# Designing a minibinder for a HEAT repeat protein

A surface that mixes opposite charges with aromatic rings poses a difficult chemical problem. A binder must cover the rings and offset the water stripped from the charges, yet a side chain that attracts one neighbor may repel the next. Here that surface belongs to a HEAT repeat domain-containing protein from Enterobacteriaceae, and the binder is an 85-residue miniprotein. All structures and binding outcomes below are computed, not measured.

Target sequence: MNSYNKNLFELFYTKKITFCELKKRFDTNKKDITLCLYEDLKQAKNEHSSEDVESIIILLFECKEINRDNLIDILCELLLEPWHYKHEDIARLLQEWKKPQAVQSLFEACTMKFDYLDFDDSYALAIKCIWALGDIATKESFEKLKLLSKSNNTVIKENACHQLKKHSIT

Starting binder: QPIHLTAAELIEVMARLSRAEAERTGIDPTRSSPYYREPRGPRLLKRDGNLYVVFNGREYGPFPLEDYSDEDLAEIRAFAREHRN

In silico complex, binder last:
Amino acid sequence: MNSYNKNLFELFYTKKITFCELKKRFDTNKKDITLCLYEDLKQAKNEHSSEDVESIIILLFECKEINRDNLIDILCELLLEPWHYKHEDIARLLQEWKKPQAVQSLFEACTMKFDYLDFDDSYALAIKCIWALGDIATKESFEKLKLLSKSNNTVIKENACHQLKKHSIT
Amino acid sequence: QPIHLTAAELIEVMARLSRAEAERTGIDPTRSSPYYREPRGPRLLKRDGNLYVVFNGREYGPFPLEDYSDEDLAEIRAFAREHRN
Repeated sequence: MNSYNKNLFELFYTKKITFCELKKRFDTNKKDITLCLYEDLKQAKNEHSSEDVESIIILLFECKEINRDNLIDILCELLLEPWHYKHEDIARLLQEWKKPQAVQSLFEACTMKFDYLDFDDSYALAIKCIWALGDIATKESFEKLKLLSKSNNTVIKENACHQLKKHSIT
Repeated sequence: QPIHLTAAELIEVMARLSRAEAERTGIDPTRSSPYYREPRGPRLLKRDGNLYVVFNGREYGPFPLEDYSDEDLAEIRAFAREHRN
């Protein structure tokens, strides 16, 4: 993310501008918004910039004019990257987008251990990934949910069983 | 800026947050449920050598991890688990 856009986000985080003002002033470098966000996510991944991931995720929730097919693969990559703190937000984006391409990454994320979540006994990331798998509702997502329904972790097991029951999967 | 609480003081913060939420909503935050997407009640995150308490989307901290023994962390973690859905 360029220095101008990083400064816009700093002004937004410190409540000096509104999100509407940030969106209006956001520099796409004369590119399509989808391409701009893709390049910014690739740069954030290469640099391990957790701050850029956080900022771009806010835009992905608020922008309706993006082509989700062009962003799904980089989001699935980031879902498995340990250096940022936005895994749960990515899982929620993938739940909303319902793209079958996310099934494998969501399944893997259910059992990943990220250091910043080490003390989080709620299993909130795993729960969000399981609900996303249920909402994607493909043959492959239900096969992953069947595997998760046999987990030794009761939270994972119960949530996976709930999704299978909700969709009448035997 | 780091916040230096004892384990007992941090547990009291989580207890006060849980009581306030129970009074506001009428929902018992000590009941767990796999049937909703967002956990209610306190969560514990660690980041950059600090502990954070997350409750209703609000983050409380930083609480330096160096302030807590392994026994302290086990007690804090057990309380958060018991007072979460």

The site spans several target helices and an acidic loop carrying F119, D120 and D121, with the basic R92 and K128 nearby. The binder meets it with the loop around position 37, its first two strands, its second helix and its tail. Each trial modifies the best design so far and is compared with it. Mutations always refer to the binder.

## Trial 1

The variant with D to E at position 48 and R to S at position 77 shows a large predicted loss of affinity. No reliable pose emerges. Originally, binder D48 hydrogen-bonds to target Y85, while R77, on the second helix, packs against target F119, bonds to the D118 backbone and forms a salt bridge with D121. Serine has neither the reach nor the charge for this, though the longer acid at 48 may share the blame.

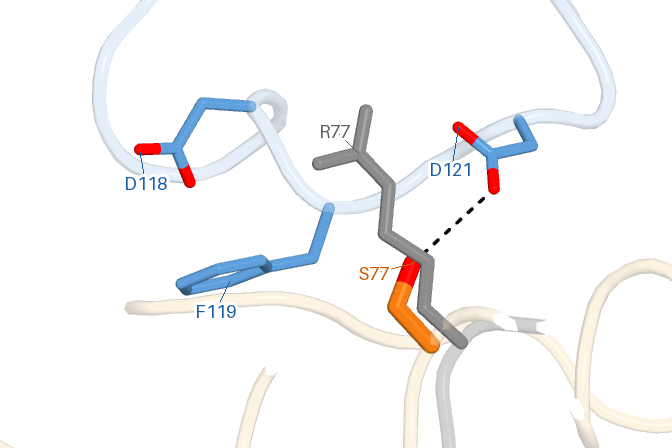
R to S at position 77 near target D118, F119 and D121, with the old side chain gray, the new one orange and target residues blue. Here and below, any dashes link polar atoms that lie close in one sampled model; the discussion ignores those that don't recur across predictions.

## Trial 2

Under E to D at position 38 and L to V at position 44, predicted binding is far worse, and the binder cannot be placed with confidence. Its loop residue E38 had paired with target K128, and its strand residue L44 had rested on F119 and made a backbone hydrogen bond with D120. Both mutations preserve chemical class but shorten the side chain, so reach may matter at either position.

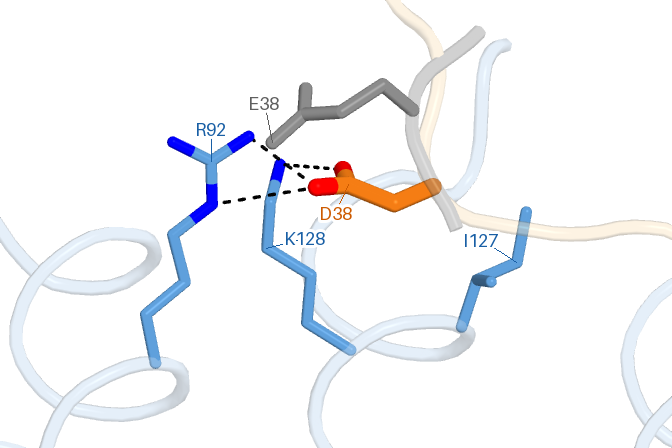
E to D at position 38, with target R92, I127 and K128.

## Trial 3

E to F at position 38 with R to K at position 84 gives a worse predicted binder. Phenylalanine gives up the salt bridge to target K128 and finds no stable partner. In the tail, lysine still touches target S122 but loses arginine's packing and hydrogen bond with D121. Binder R37 and P39 also lose contacts, suggesting a loosened loop.

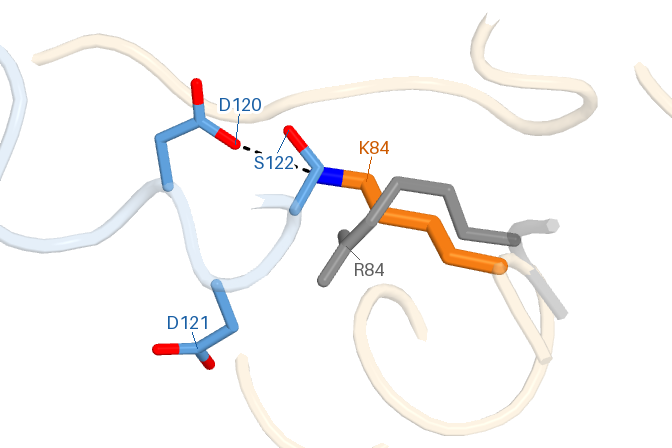
R to K at position 84, with target D120, D121 and S122.

## Trial 4

With L to T at position 45 and R to Y at position 81, predicted affinity falls sharply and no dependable pose remains. Binder L45 had packed against target D120, and R81, on the second helix, had formed a salt bridge with D121. Removing a positive charge beside the acidic loop is a plausible cause, although the smaller, more polar threonine could also contribute.

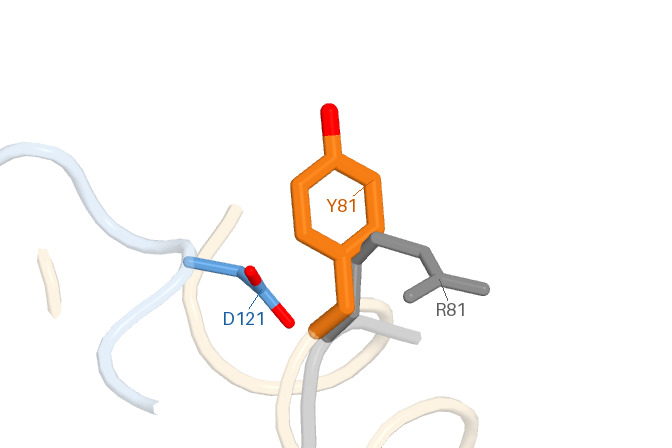
R to Y at position 81 near target D121, with the variant overlaid on the earlier design's pose.

## Trial 5

Under L to N at position 44 and N to P at position 85, predicted binding is better. Asparagine still packs on target F119, though the backbone bond to D120 drops out of this model. Position 85 makes no lasting contact as either residue. Binder L45 gains target Y116, while K46 loses its salt bridges to D115 and D118. These contacts do not readily explain the gain. Both mutations are carried forward.

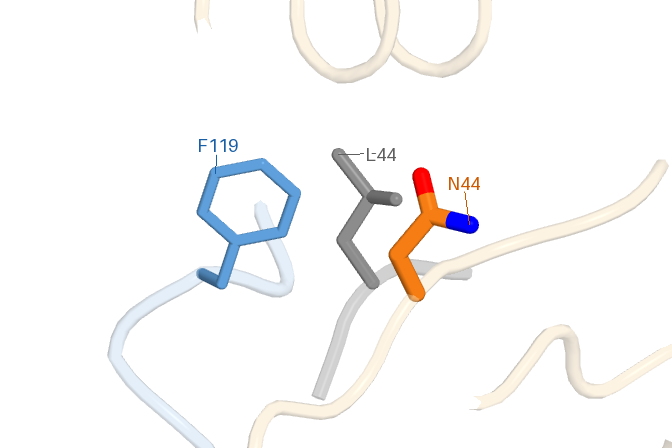
L to N at position 44, with target F119.

## Trial 6

R to F at position 43 yields a far worse predicted binder, with no credible pose. From the first strand, arginine bridges target E88 and D120 and packs on A124. Phenylalanine removes a possible repulsion from target K128 but cannot pair with either acid. Because this mutation stands alone, it is good evidence that R43 is an anchor, probably through its charge.

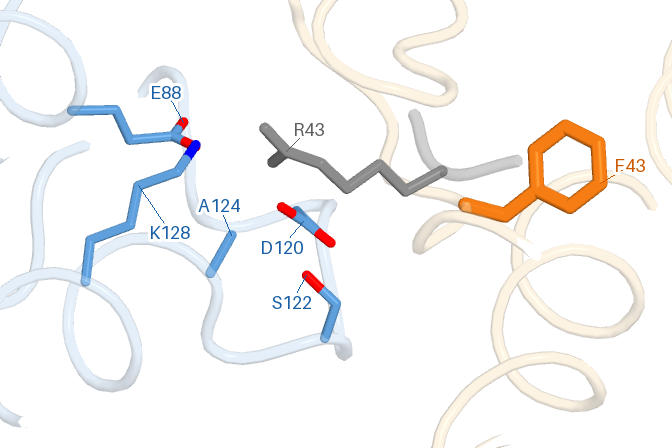
R to F at position 43, overlaid on the earlier design's pose, with target E88, D120, S122, A124 and K128.

## Trial 7

The variant with I to V at position 76 has about the same predicted affinity. This residue on the second helix only grazes target F119, and valine, one carbon smaller, makes no persistent contact. So marginal a contact appears to contribute little. Isoleucine stays.

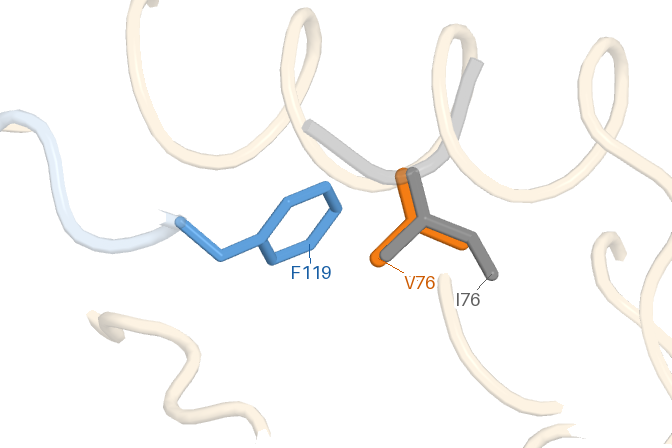
I to V at position 76, with target F119.

## Trial 8

Under E to K at position 38, predicted binding is far worse. The salt bridge to target K128 disappears, the binder shifts, and its P34 leaves target E158, N159 and H162. Reversing the charge probably replaces attraction with repulsion on this basic part of the site.

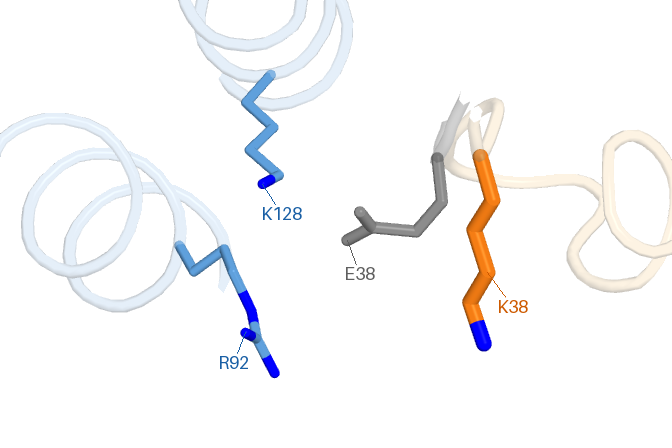
E to K at position 38, with target R92 and K128.

## Trial 9

R to Y at position 84 produces a better predicted binder. Tyrosine keeps the packing on target D121 and S122 without arginine's hydrogen bond to the D121 backbone. A flat ring may cover this edge at less cost than a flexible, charged chain, but no new contact accounts for the gain, and binder P34 even loses its partners. Y84 is carried forward.

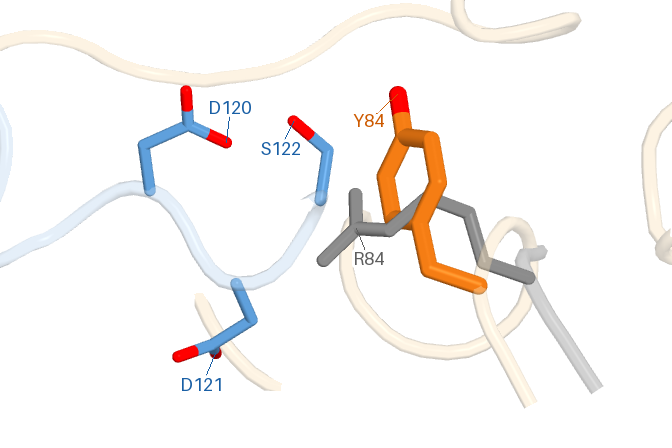
R to Y at position 84, with target D120, D121 and S122.

## Trial 10

The variant with R to D at position 37 and L to I at position 45 shows a large predicted affinity gain. Binder R37 had hydrogen-bonded to target Q95 but sat close to the like charge of R92. Aspartate instead forms a salt bridge with R92, adds a hydrogen bond through its backbone and still packs on W131. Isoleucine keeps target Y116 and releases D120. Binder P34 regains its contacts, while E38 loses its bridge to K128.

Turning repulsion into attraction is the likeliest explanation, although neither mutation is tested alone. Both enter the best design so far.

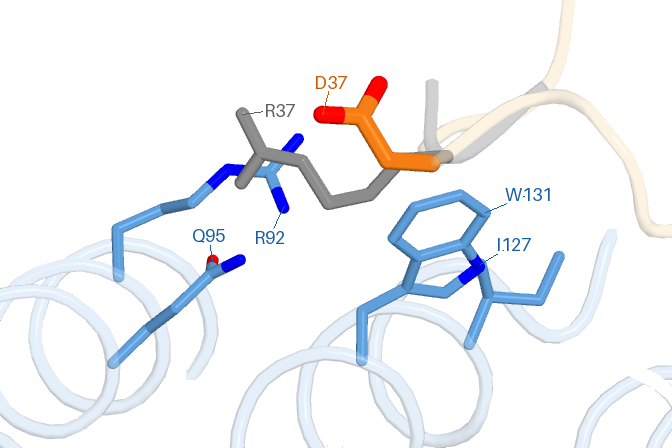
R to D at position 37, with target R92, Q95, I127 and W131.

## Trial 11

Under E to V at position 38 and K to N at position 46, predicted binding is much worse. Asparagine keeps the strand's backbone bond to target Y116 and adds hydrogen bonds to the D115 and F119 backbones. However, valine loses glutamate's faint contacts, the pose moves, and binder P34 disengages. Extra hydrogen bonds do not guarantee an improvement.

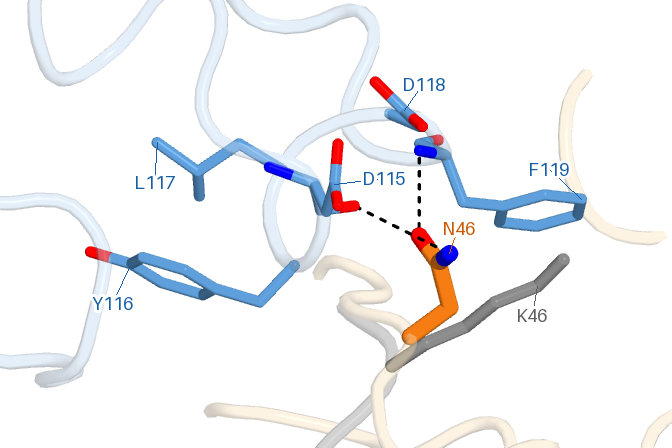
K to N at position 46, with target D115, Y116, L117, D118 and F119.

## Trial 12

I to Y at position 45 with Y to E at position 84 makes a far worse predicted binder. The new tyrosine still packs on target Y116, but glutamate abandons D121 and S122, perhaps repelled by the acidic loop. Salt bridges from binder E38 to target K128 and from binder R47 to target E54 appear but do not compensate.

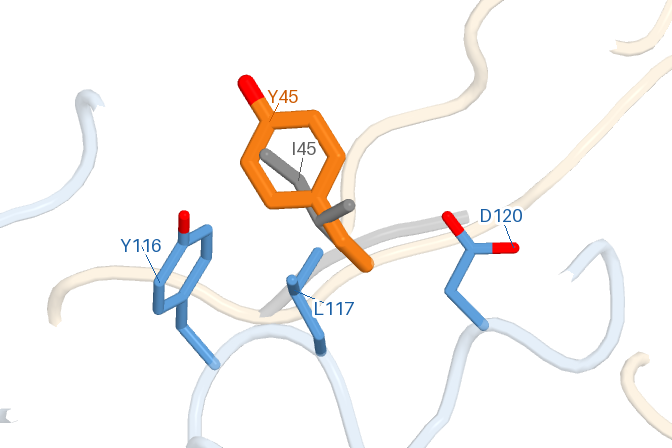
I to Y at position 45, with target Y116, L117 and D120.

## Trial 13

With E to S at position 38 and R to Q at position 77, predicted affinity drops steeply. Glutamine packs on target F119 and D121 and bonds to the F119 backbone, but cannot replace the salt bridge to D121. Serine only brushes target R92 and K128, and binder P34 loses its contacts. As in trial 1, the charge at 77 looks important, though a second mutation again clouds the inference.

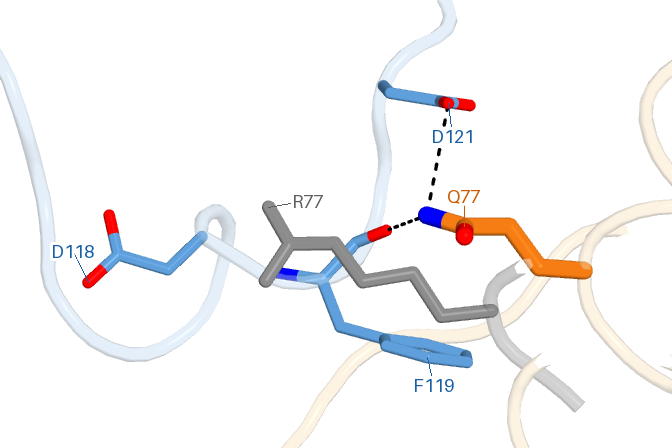
R to Q at position 77, with target D118, F119 and D121.

## Trial 14

Under P to L at position 39 and L to F at position 51, predicted binding is far worse. Proline had nestled against target S122, A124 and I127, whereas leucine merely skims K128. Binder Y36 loses its backbone bond to W131, and P34 leaves E158 and N159. Phenylalanine, on the second strand, still touches target F119, so the loss of proline's compact, rigid ring seems the likelier cause.

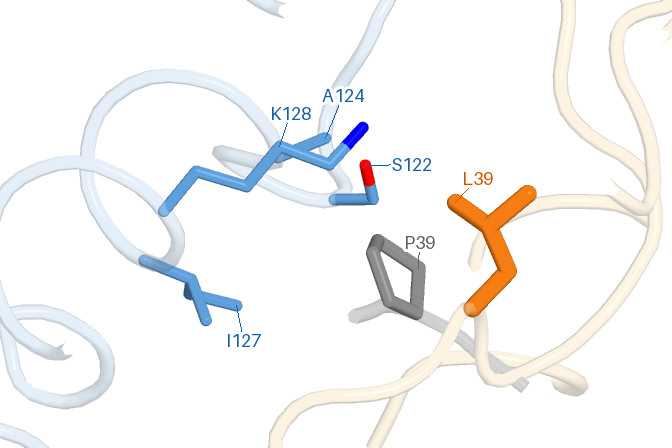
P to L at position 39, with target S122, A124, I127 and K128.

## Trial 15

Y to F at position 35 with Y to K at position 36 gives a worse predicted binder. Binder F35 keeps target H162 and reaches E158 and N159, but P34 loses those same partners. K36 lacks the backbone hydrogen bond to target W131, suggesting that a side chain can matter by positioning the main chain.

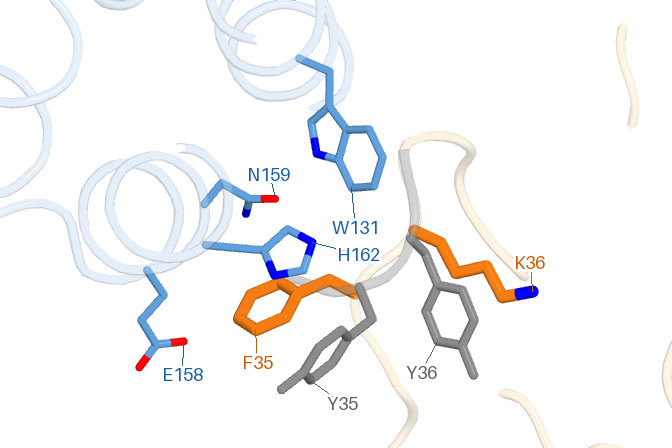
Y to F at position 35 and Y to K at position 36, with target W131, E158, N159 and H162.

## Trial 16

The variant with P to T at position 34 and L to W at position 73 loses predicted affinity. Threonine preserves proline's packing and adds hydrogen bonding to target H162, and binder K46 recovers its bridge to D115. Tryptophan, on the second helix, touches target F119, but binder L51 no longer does. The bulky ring may crowd its neighbor, or the loop may miss proline's stiffness.

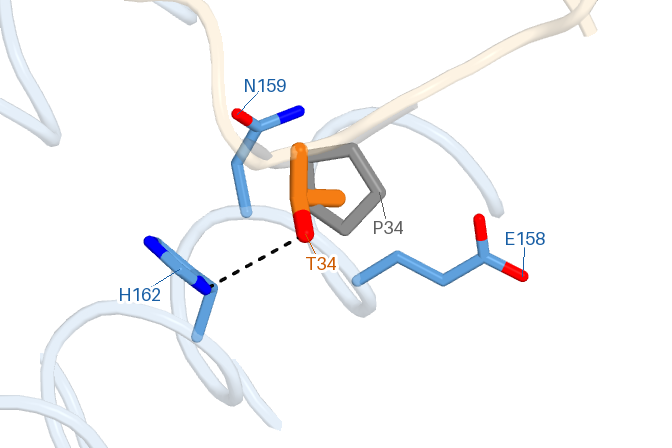
P to T at position 34, with target E158, N159 and H162.

## Trial 17

Under Y to T at both positions 35 and 84, predicted binding is essentially unaffected. T35 still packs on target H162, while T84 retains only a glancing contact with S122. Neither ring appears essential, so the gain in trial 9 may owe something to removing arginine. Both tyrosines stay.

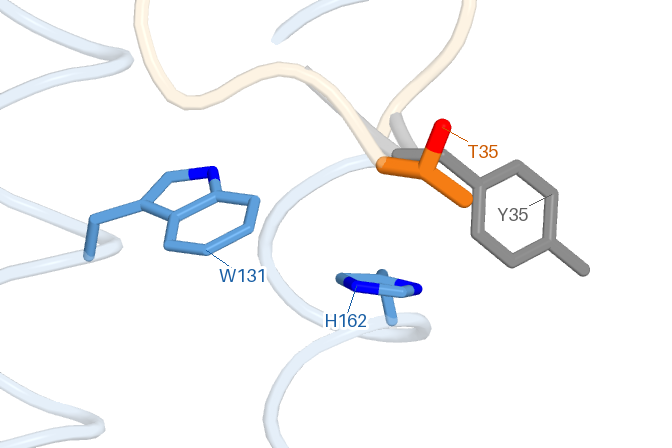
Y to T at position 35, with target W131 and H162.

## What this target wants from a binder

The best design overall comes from trial 10 and carries D37, N44, I45, Y84 and P85. It is predicted to bind far better than the starting design, with a confidently modelled interface.

Final binder: QPIHLTAAELIEVMARLSRAEAERTGIDPTRSSPYYDEPRGPRNIKRDGNLYVVFNGREYGPFPLEDYSDEDLAEIRAFAREHYP

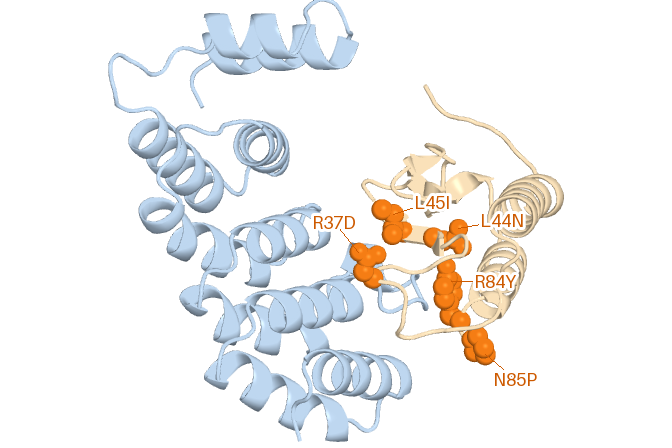
The final complex, with the target pale blue, the binder pale orange and side chains that differ from the start as orange spheres.

The predictions favor matching charge patch by patch. Binder R43 pairs with target E88 and D120, R77 and R81 converge on D121, and D37 faces R92. The evidence is cleanest for R43. Glutamate is also preferred at 38: every variant replacing it fares worse, even when its salt bridge is already absent.

Around target F119, the models favor moderately sized leucines at binder positions 51 and 73, beside a strand whose backbone bonds to the target at 44 and 46. In the final model, N44 again has its bond to D120. Binder I45 covers target Y116, and R47 and D48 meet Y85. In the binder's loop, P39 fits against target A124 and I127, Y36 bonds through its backbone to W131, and P34 lies against E158, N159 and H162. Positions 35 and 84 accept tyrosine or threonine, at least when changed together.

The predictions argue against positive charge at 37 or 38, an acid at 84, removal of the arginines at 43, 77 and 81, and bulkier replacements at 39 or 73. Most of these cautions rest on paired mutations and are correspondingly less certain.